The target is a sulfocyanin-like C-terminal domain-containing protein from Deinococcales, possibly just one domain of it.

Target sequence: MKKILFVAGLLMLGQASAATYVSNDAATKTATITVNAGEGSDNGGLNFNGADHGKKGFTIPAGWTVKMVFKNVGMMPHSAVVTKGATLPSSITEKDAAFAKAYTSKLAGGIAGGSKAETVVFKVGKAGTYNLVCGVPGHGLGGQYVGFMVSGTAKTASFK

Starting binder: MTEAERRRRLLRLAEERGDPDHAAAFGSVLAAIEEFPGSPEVRRFVRVFEPHARRVEREERRR

Computed backbone of the complex, before any changes:
């Protein structure tokens, strides 16, 4: 039985930590990451956790499990997928995912603002450089992406 | 012609005549204007894409 399955407990623990967007369980090799699409008005709402154009990113230890808690807190529809590559087509499908299941329930159509949060669980694979990007047409081109680095050397996940 | 009408015309031109890989993006901007008119978030979204639309307009004038 995993000790950090309680999302509500994570939010309460955020009061004691500067790492608002990442919680680690090294015993189970699990990172819980918060992905708030459209947090504030930076980059026209085309952001994750207030960051755009890869200005910040997640680092995840290789082979770890990620629990992505996605919430659209903006006005426009948003989605999220972990992709590999420097060029982002305007049409992104689950076939563009770098890891199995590393995407929200909708991609191109987006998830409406204010919808109930989604928890997406996936295992990261080999060390490498990836992106977490919105699959709604125009949002990735418009800079709605953050880095997603899978590290062979990091001992914990972070967002910076 | 108002500034809003000119901007929509520019965005439609970019959708129709620009790089086909960007057409869905310009369509998304036009849809956001319709769905959430006057929203500050939409205005910022338009500002992200307006330079692309102006580049398409300049290219069309040279043809």
């Amino acid at each position: 039985m995993k000790k950090i399955l309680f999302v509500a407990g994570l939010l309460m623990l955020g009061q004691a930590s500067a790492a608002t967007y990442v919680s680690n369980d090294a015993a189970t090799k699990t990172a819980t990451i918060t992905v708030n699409a459209g947090e504030g008005s930076d980059n026209g709402g085309l952001n994750f956790n207030g960051a755009d154009h890869g200005k910040k990113g997640f680092t995840i230890p290789a082979g770890w499990t990620v629990k992505m808690v996605f919430k659209n807190v903006g006005m426009m529809p948003h989605s999220a997928v972990v992709t590999k590559g420097a060029t982002l087509p305007s049409s992104i499908t689950e076939k563009d995912a770098a890891f199995a299941k590393a995407y929200t329930s909708k991609l191109a159509g987006g998830i409406a603002g204010g919808s109930k949060a989604e928890t997406v669980v996936f295992k990261v694979g080999k060390a490498g450089t990836y992106n977490l990007v919105c699959g709604v047409p125009g949002h990735g081109l418009g800079g709605q992406y953050v880095g997603f680095m899978v590290s062979g050397t990091a001992k914990t996940a972070s967002f910076k | 012609m108002t500034e809003a009408e000119r901007r929509r015309r520019l965005l439609r031109l970019a959708e129709e005549r620009g790089d086909p890989d960007h057409a869905a993006a310009f369509g998304s901007v036009l849809a956001a204007i319709e769905e959430f008119p006057g929203s500050p978030e939409v205005r910022r979204f338009v500002r992200v894409f307006e330079p692309h639309a102006r580049r398409v307009e300049r290219e069309e004038r040279r043809r």

All structures and binding effects here are model predictions, and experiments might show something different.

## Trial 1: S28M

S28M brings a large predicted loss against the working design, which at this point is the starting binder. S28, in the binder's second helix, rests against target P137 and hydrogen-bonds to its backbone. Methionine is longer and has no hydroxyl, so it probably gives up that bond while crowding a close approach. The variant cannot be placed on the target with confidence.

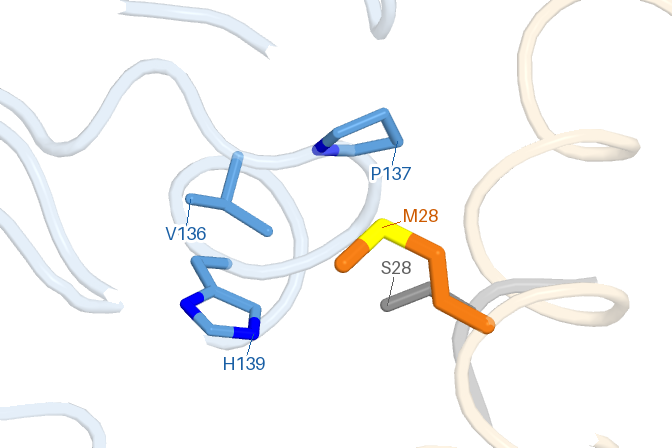
S28M laid onto the earlier pose near target V136, P137 and H139, with the old side chain gray, the new one orange and target residues blue. In every panel, a dashed line is a polar contact in that particular model; only those that persist from model to model count as bonds in the text.

## Trial 2: H22F/F45V/F49Y

With H22F/F45V/F49Y, the modelled interface deteriorates sharply. Binder H22 only grazes target L141, but the phenylalanines in the third helix are central: F45 lies against target L46, M76 and H139, and F49 against G138 and L141. Valine shrinks one hydrophobic anchor, and tyrosine adds a polar group to the other. No reliable pose emerges, and any of the replacements could be responsible.

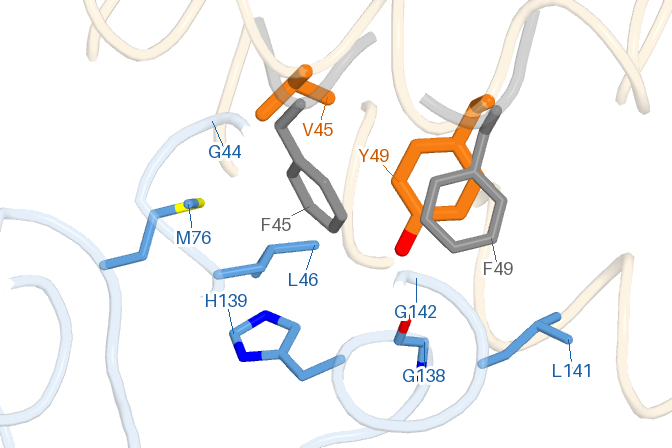
F45V and F49Y overlaid on the earlier pose, with target L46, M76, G138, H139 and L141.

## Trial 3: D21R

D21R is predicted to destabilize the complex. Binder D21, in the second helix, hydrogen-bonds to target S90 through its backbone. Arginine could in principle keep such a bond, so its bulk or reversed charge may be the trouble, though the new pose is too uncertain to tell.

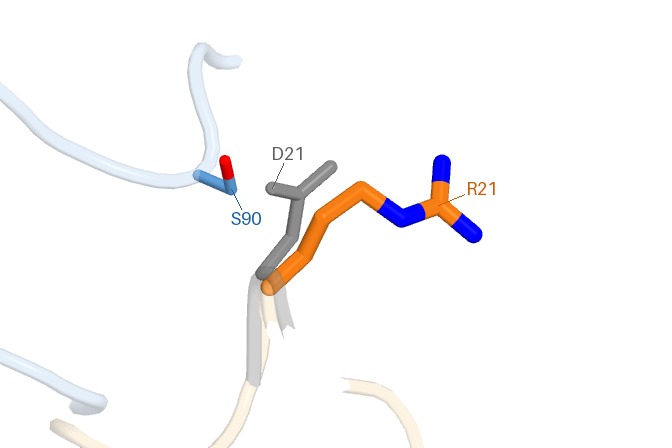
D21R beside target S90.

## Trial 4: S39G

S39G produces a large predicted loss. S39 sits in the loop between the binder's second and third helices, just brushing target M75. That light contact hardly explains why the variant has no dependable pose. Glycine may loosen the loop that positions the neighbouring interface residues.

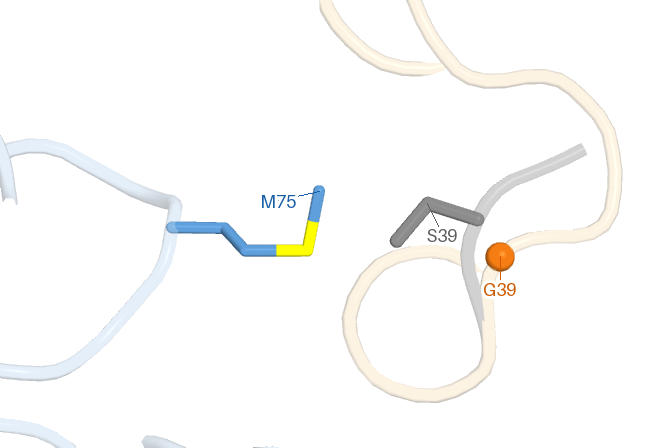
S39G next to target M75.

## Trial 5: F45Y/V48I

The modelled interface deteriorates with F45Y/V48I, both in the third helix. Tyrosine adds a hydroxyl where F45 meets target L46, M76 and H139, while isoleucine adds bulk where V48 meets target G142. A snug site might reject either addition, but the variant's position is uncertain and their effects cannot be separated.

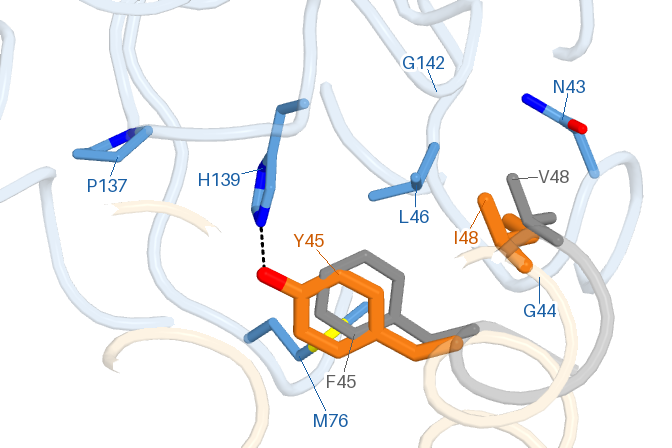
F45Y and V48I among target N43, L46, M76, H139 and G142.

## Trial 6: L13A/E35R

L13A/E35R delivers a large predicted gain and becomes the working design. Neither position, in the first and second helices respectively, holds a steady contact with the target before or after.

The differences appear elsewhere. Binder V48 picks up target N43, and F49 picks up L46. Binder D21 trades its hydrogen bond to S90 for packing, while S28 stops packing against P137 and R44 leaves target G44. The smaller side chain or the charge reversal may change how the helices settle, but the contacts do not single out either replacement.

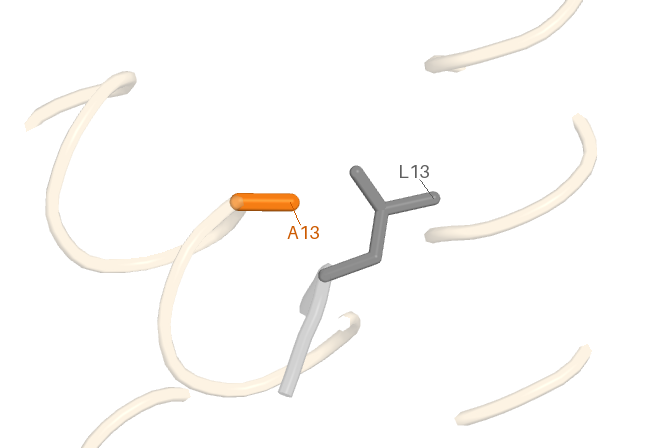
L13A, with no target residue near enough to draw.

## Trial 7: A24Q/V48N

A24Q/V48N is predicted to destabilize the complex severely. Binder A24 fits against target P137, and V48 against N43 and G142. Both small, nonpolar side chains become amides, which are costly to bury without hydrogen-bond partners. That could explain why no convincing pose is found, though either site might dominate.

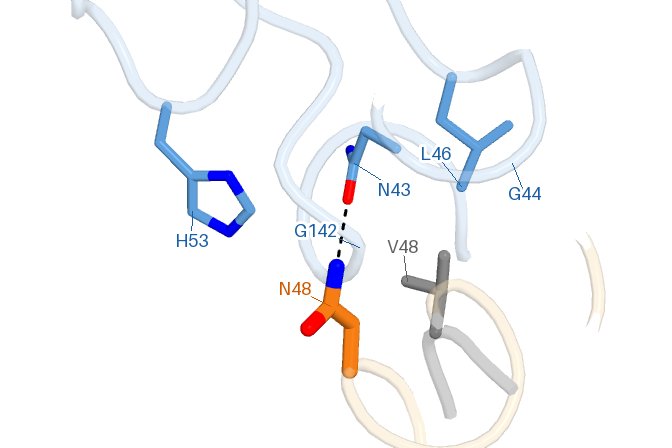
V48N with target N43, G44, L46, H53 and G142.

## Trial 8: A25Q/A31E

A large predicted loss follows A25Q/A31E, both in the second helix. Binder A25 lightly touches target G138 and L141, while A31 has no lasting contact. Glutamine's polar tip may be a poor match for the leucine, but the pose is unreliable and this pair alone cannot assign the blame.

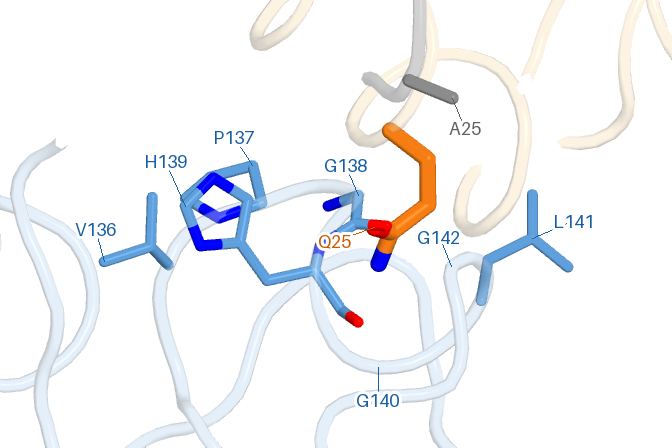
A25Q superimposed on the earlier pose, beside the target stretch from V136 to G142.

## Trial 9: A32V/F36R

The modelled interface deteriorates badly with A32V/F36R. Binder A32, in the second helix, meets target M76, and F36, in the following loop, covers M75. Methionines generally suit nonpolar partners, so arginine may be a poor substitute for the ring, and branched valine may crowd M76. Without a trustworthy pose, both remain possibilities.

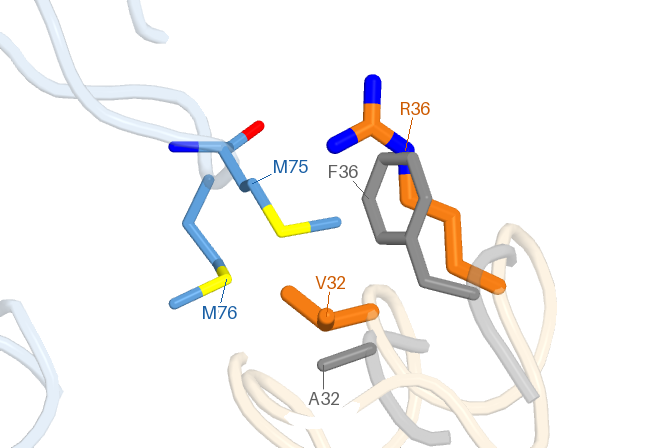
A32V and F36R laid onto the earlier pose at target M75 and M76.

## Trial 10: A25M

A25M is predicted to stabilize the complex and is carried forward. Where alanine only skimmed target G138 and L141, methionine packs against L141. Its flexible, nonpolar chain seems well suited to reaching the leucine. Glutamine is similar in length, which suggests that polarity, rather than size, was the difficulty if this position caused the loss in trial 8.

Nearby, binder D21 shifts from target S90 to L141, binder H52 loses contact with L141, and S28 gains a hydrogen bond to target H139.

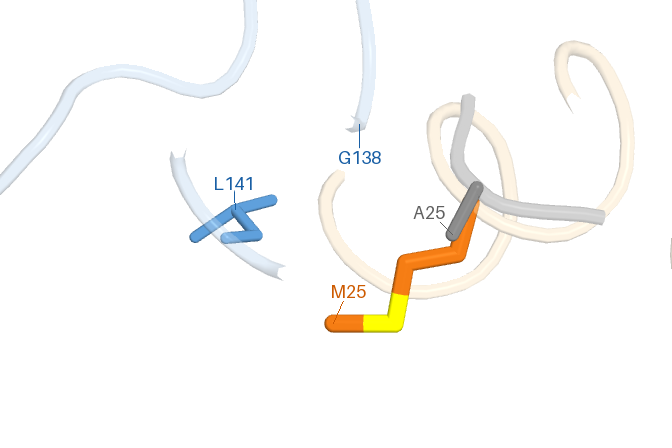
A25M with target G138 and L141.

## Trial 11: V42A

V42A causes a large predicted loss. In the third helix, V42 makes light contact with target M75 and M76, and alanine keeps no steady contact at all. Binder S39 also loses M75, although F36 gains M76. The valine probably fills space that supports the binder around these methionines.

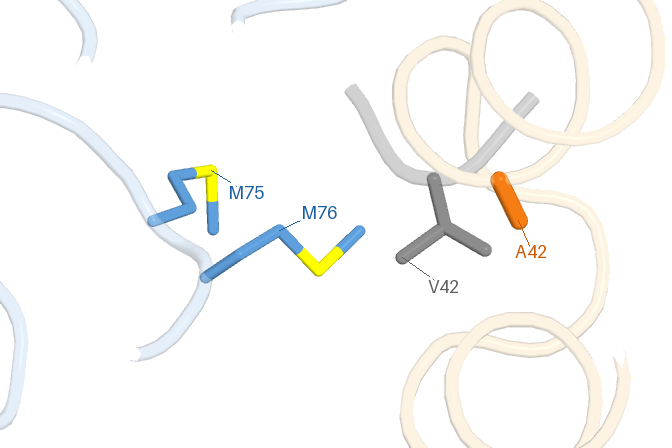
V42A near target M75 and M76.

## Trial 12: E16R

E16R is predicted to weaken the complex greatly, leaving its arrangement uncertain. E16 lies in the first helix and has no steady target contact, so the interface offers no direct explanation. Reversing its charge may upset an already arginine-rich helix.

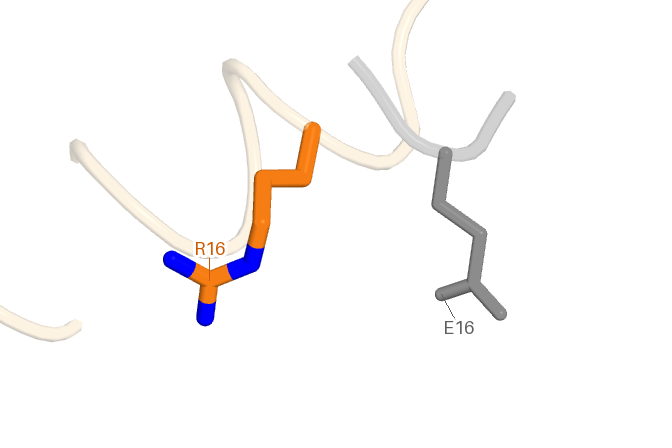
E16R overlaid on the earlier pose, with no target residue close enough to show.

## Trial 13: G27A

With G27A, the modelled interface deteriorates. Neither residue contacts the target steadily, but neighbouring binder S28 loses its hydrogen bond to the backbone of target P137. Although alanine usually favors helices, its methyl group may nudge the second helix out of position here.

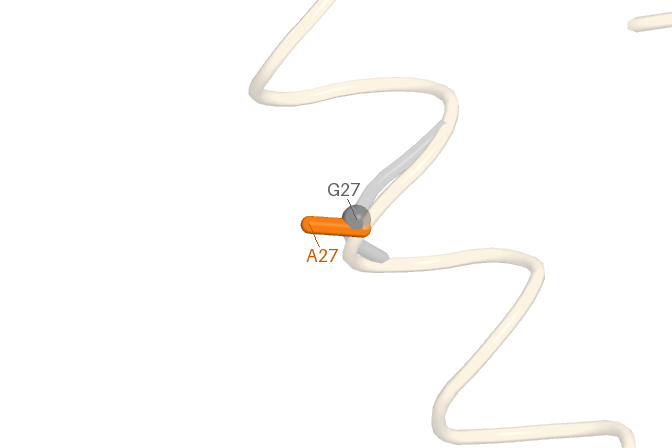
G27A, with no target residue within drawing range.

## Trial 14: R7W/A31E/F36Y

R7W/A31E/F36Y yields a predicted gain, and all three replacements join the working design. Binder positions 7 and 31, in the first and second helices, remain without steady target contacts. In the loop, Y36 covers target M75 as phenylalanine did, consistent with an aromatic ring suiting that spot. Binder V48 also gains target L46.

No single replacement can take the credit. Still, A31E is tolerated in this setting, which strengthens the suspicion that A25Q drove the loss in trial 8.

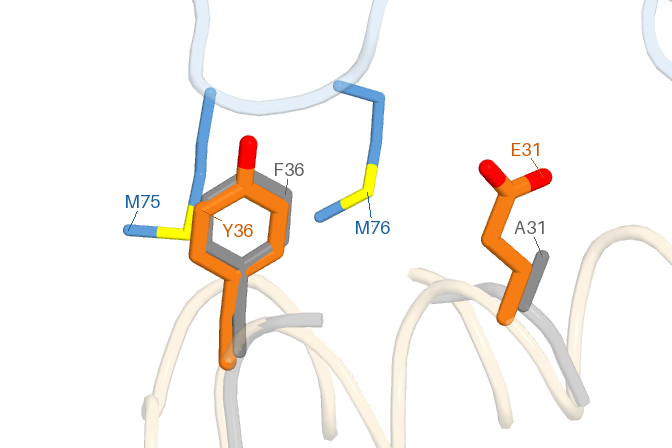
F36Y and A31E, shown with target M75 and M76.

## Trial 15: V56F

V56F leaves predicted binding essentially unchanged and is not kept. Neither valine nor phenylalanine engages the target steadily from this part of the third helix. Binder Y36 gains a contact with target M76, without an evident benefit.

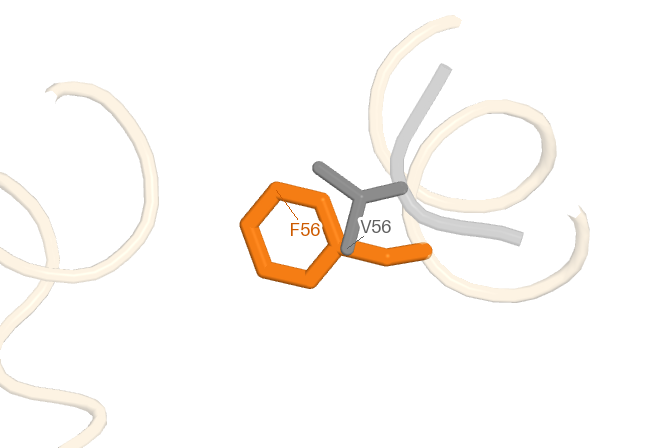
V56F, with no target residue near enough to appear.

## Trial 16: A24P/F45Y/F49W

A24P/F45Y/F49W results in a large predicted loss and no credible pose. Binder A24 had rested on target S90 and P137, F45 on L46, M76 and H139, and F49 on L46, G138 and G142. Proline can distort a helix, while the larger aromatics may overfill close contacts. F45Y also featured in trial 5, but has not been tested alone.

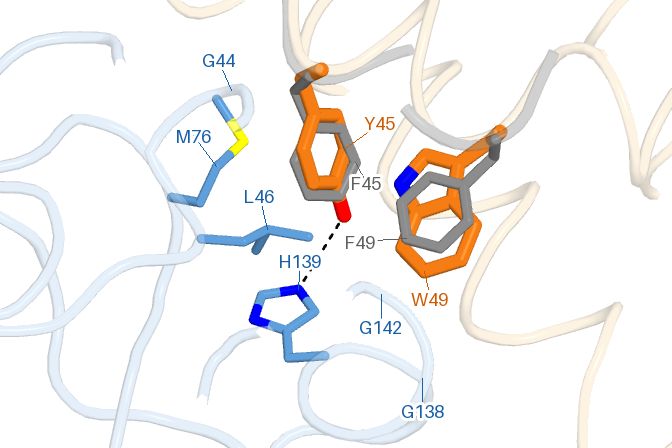
F45Y and F49W facing target L46, M76, G138, H139 and G142.

## What the predictions favor

The best design is the one from trial 14, carrying R7W/L13A/A25M/A31E/E35R/F36Y. Its modelled interface is confident and represents a large predicted gain over the start.

Final binder: MTEAERWRRLLRAAEERGDPDHAAMFGSVLEAIERYPGSPEVRRFVRVFEPHARRVEREERRR

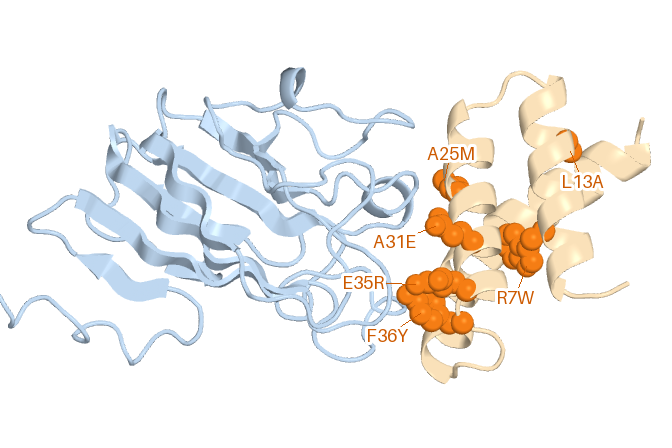
The final complex, with the target pale blue, the binder pale orange and side chains that differ from the start as orange spheres.

The predictions favor a closely fitted, mostly nonpolar face. On the binder's third helix, F45 and F49 cover target L46 and the surface around M76, G138, H139 and G142, with compact V48 alongside. On the second helix, small A24 fits against target S90 and P137, hydrophobic M25 reaches L141, and S28 supplies a hydrogen bond to H139.

Target M75 and M76 favor a surround of binder A32, an aromatic at 36, S39 and V42, with binder E41 hydrogen-bonding to the M75 backbone.

The clearest things to avoid are the binder replacements that bring predicted losses on their own: arginine at 16 or 21, alanine at 27 or 42, methionine at 28 and glycine at 39. Resizing the phenylalanines or putting amides at 24, 25 and 48 also looks unfavorable, though that evidence comes from combined replacements. Positions away from the target deserve attention too, since changing them can move predicted binding substantially in either direction.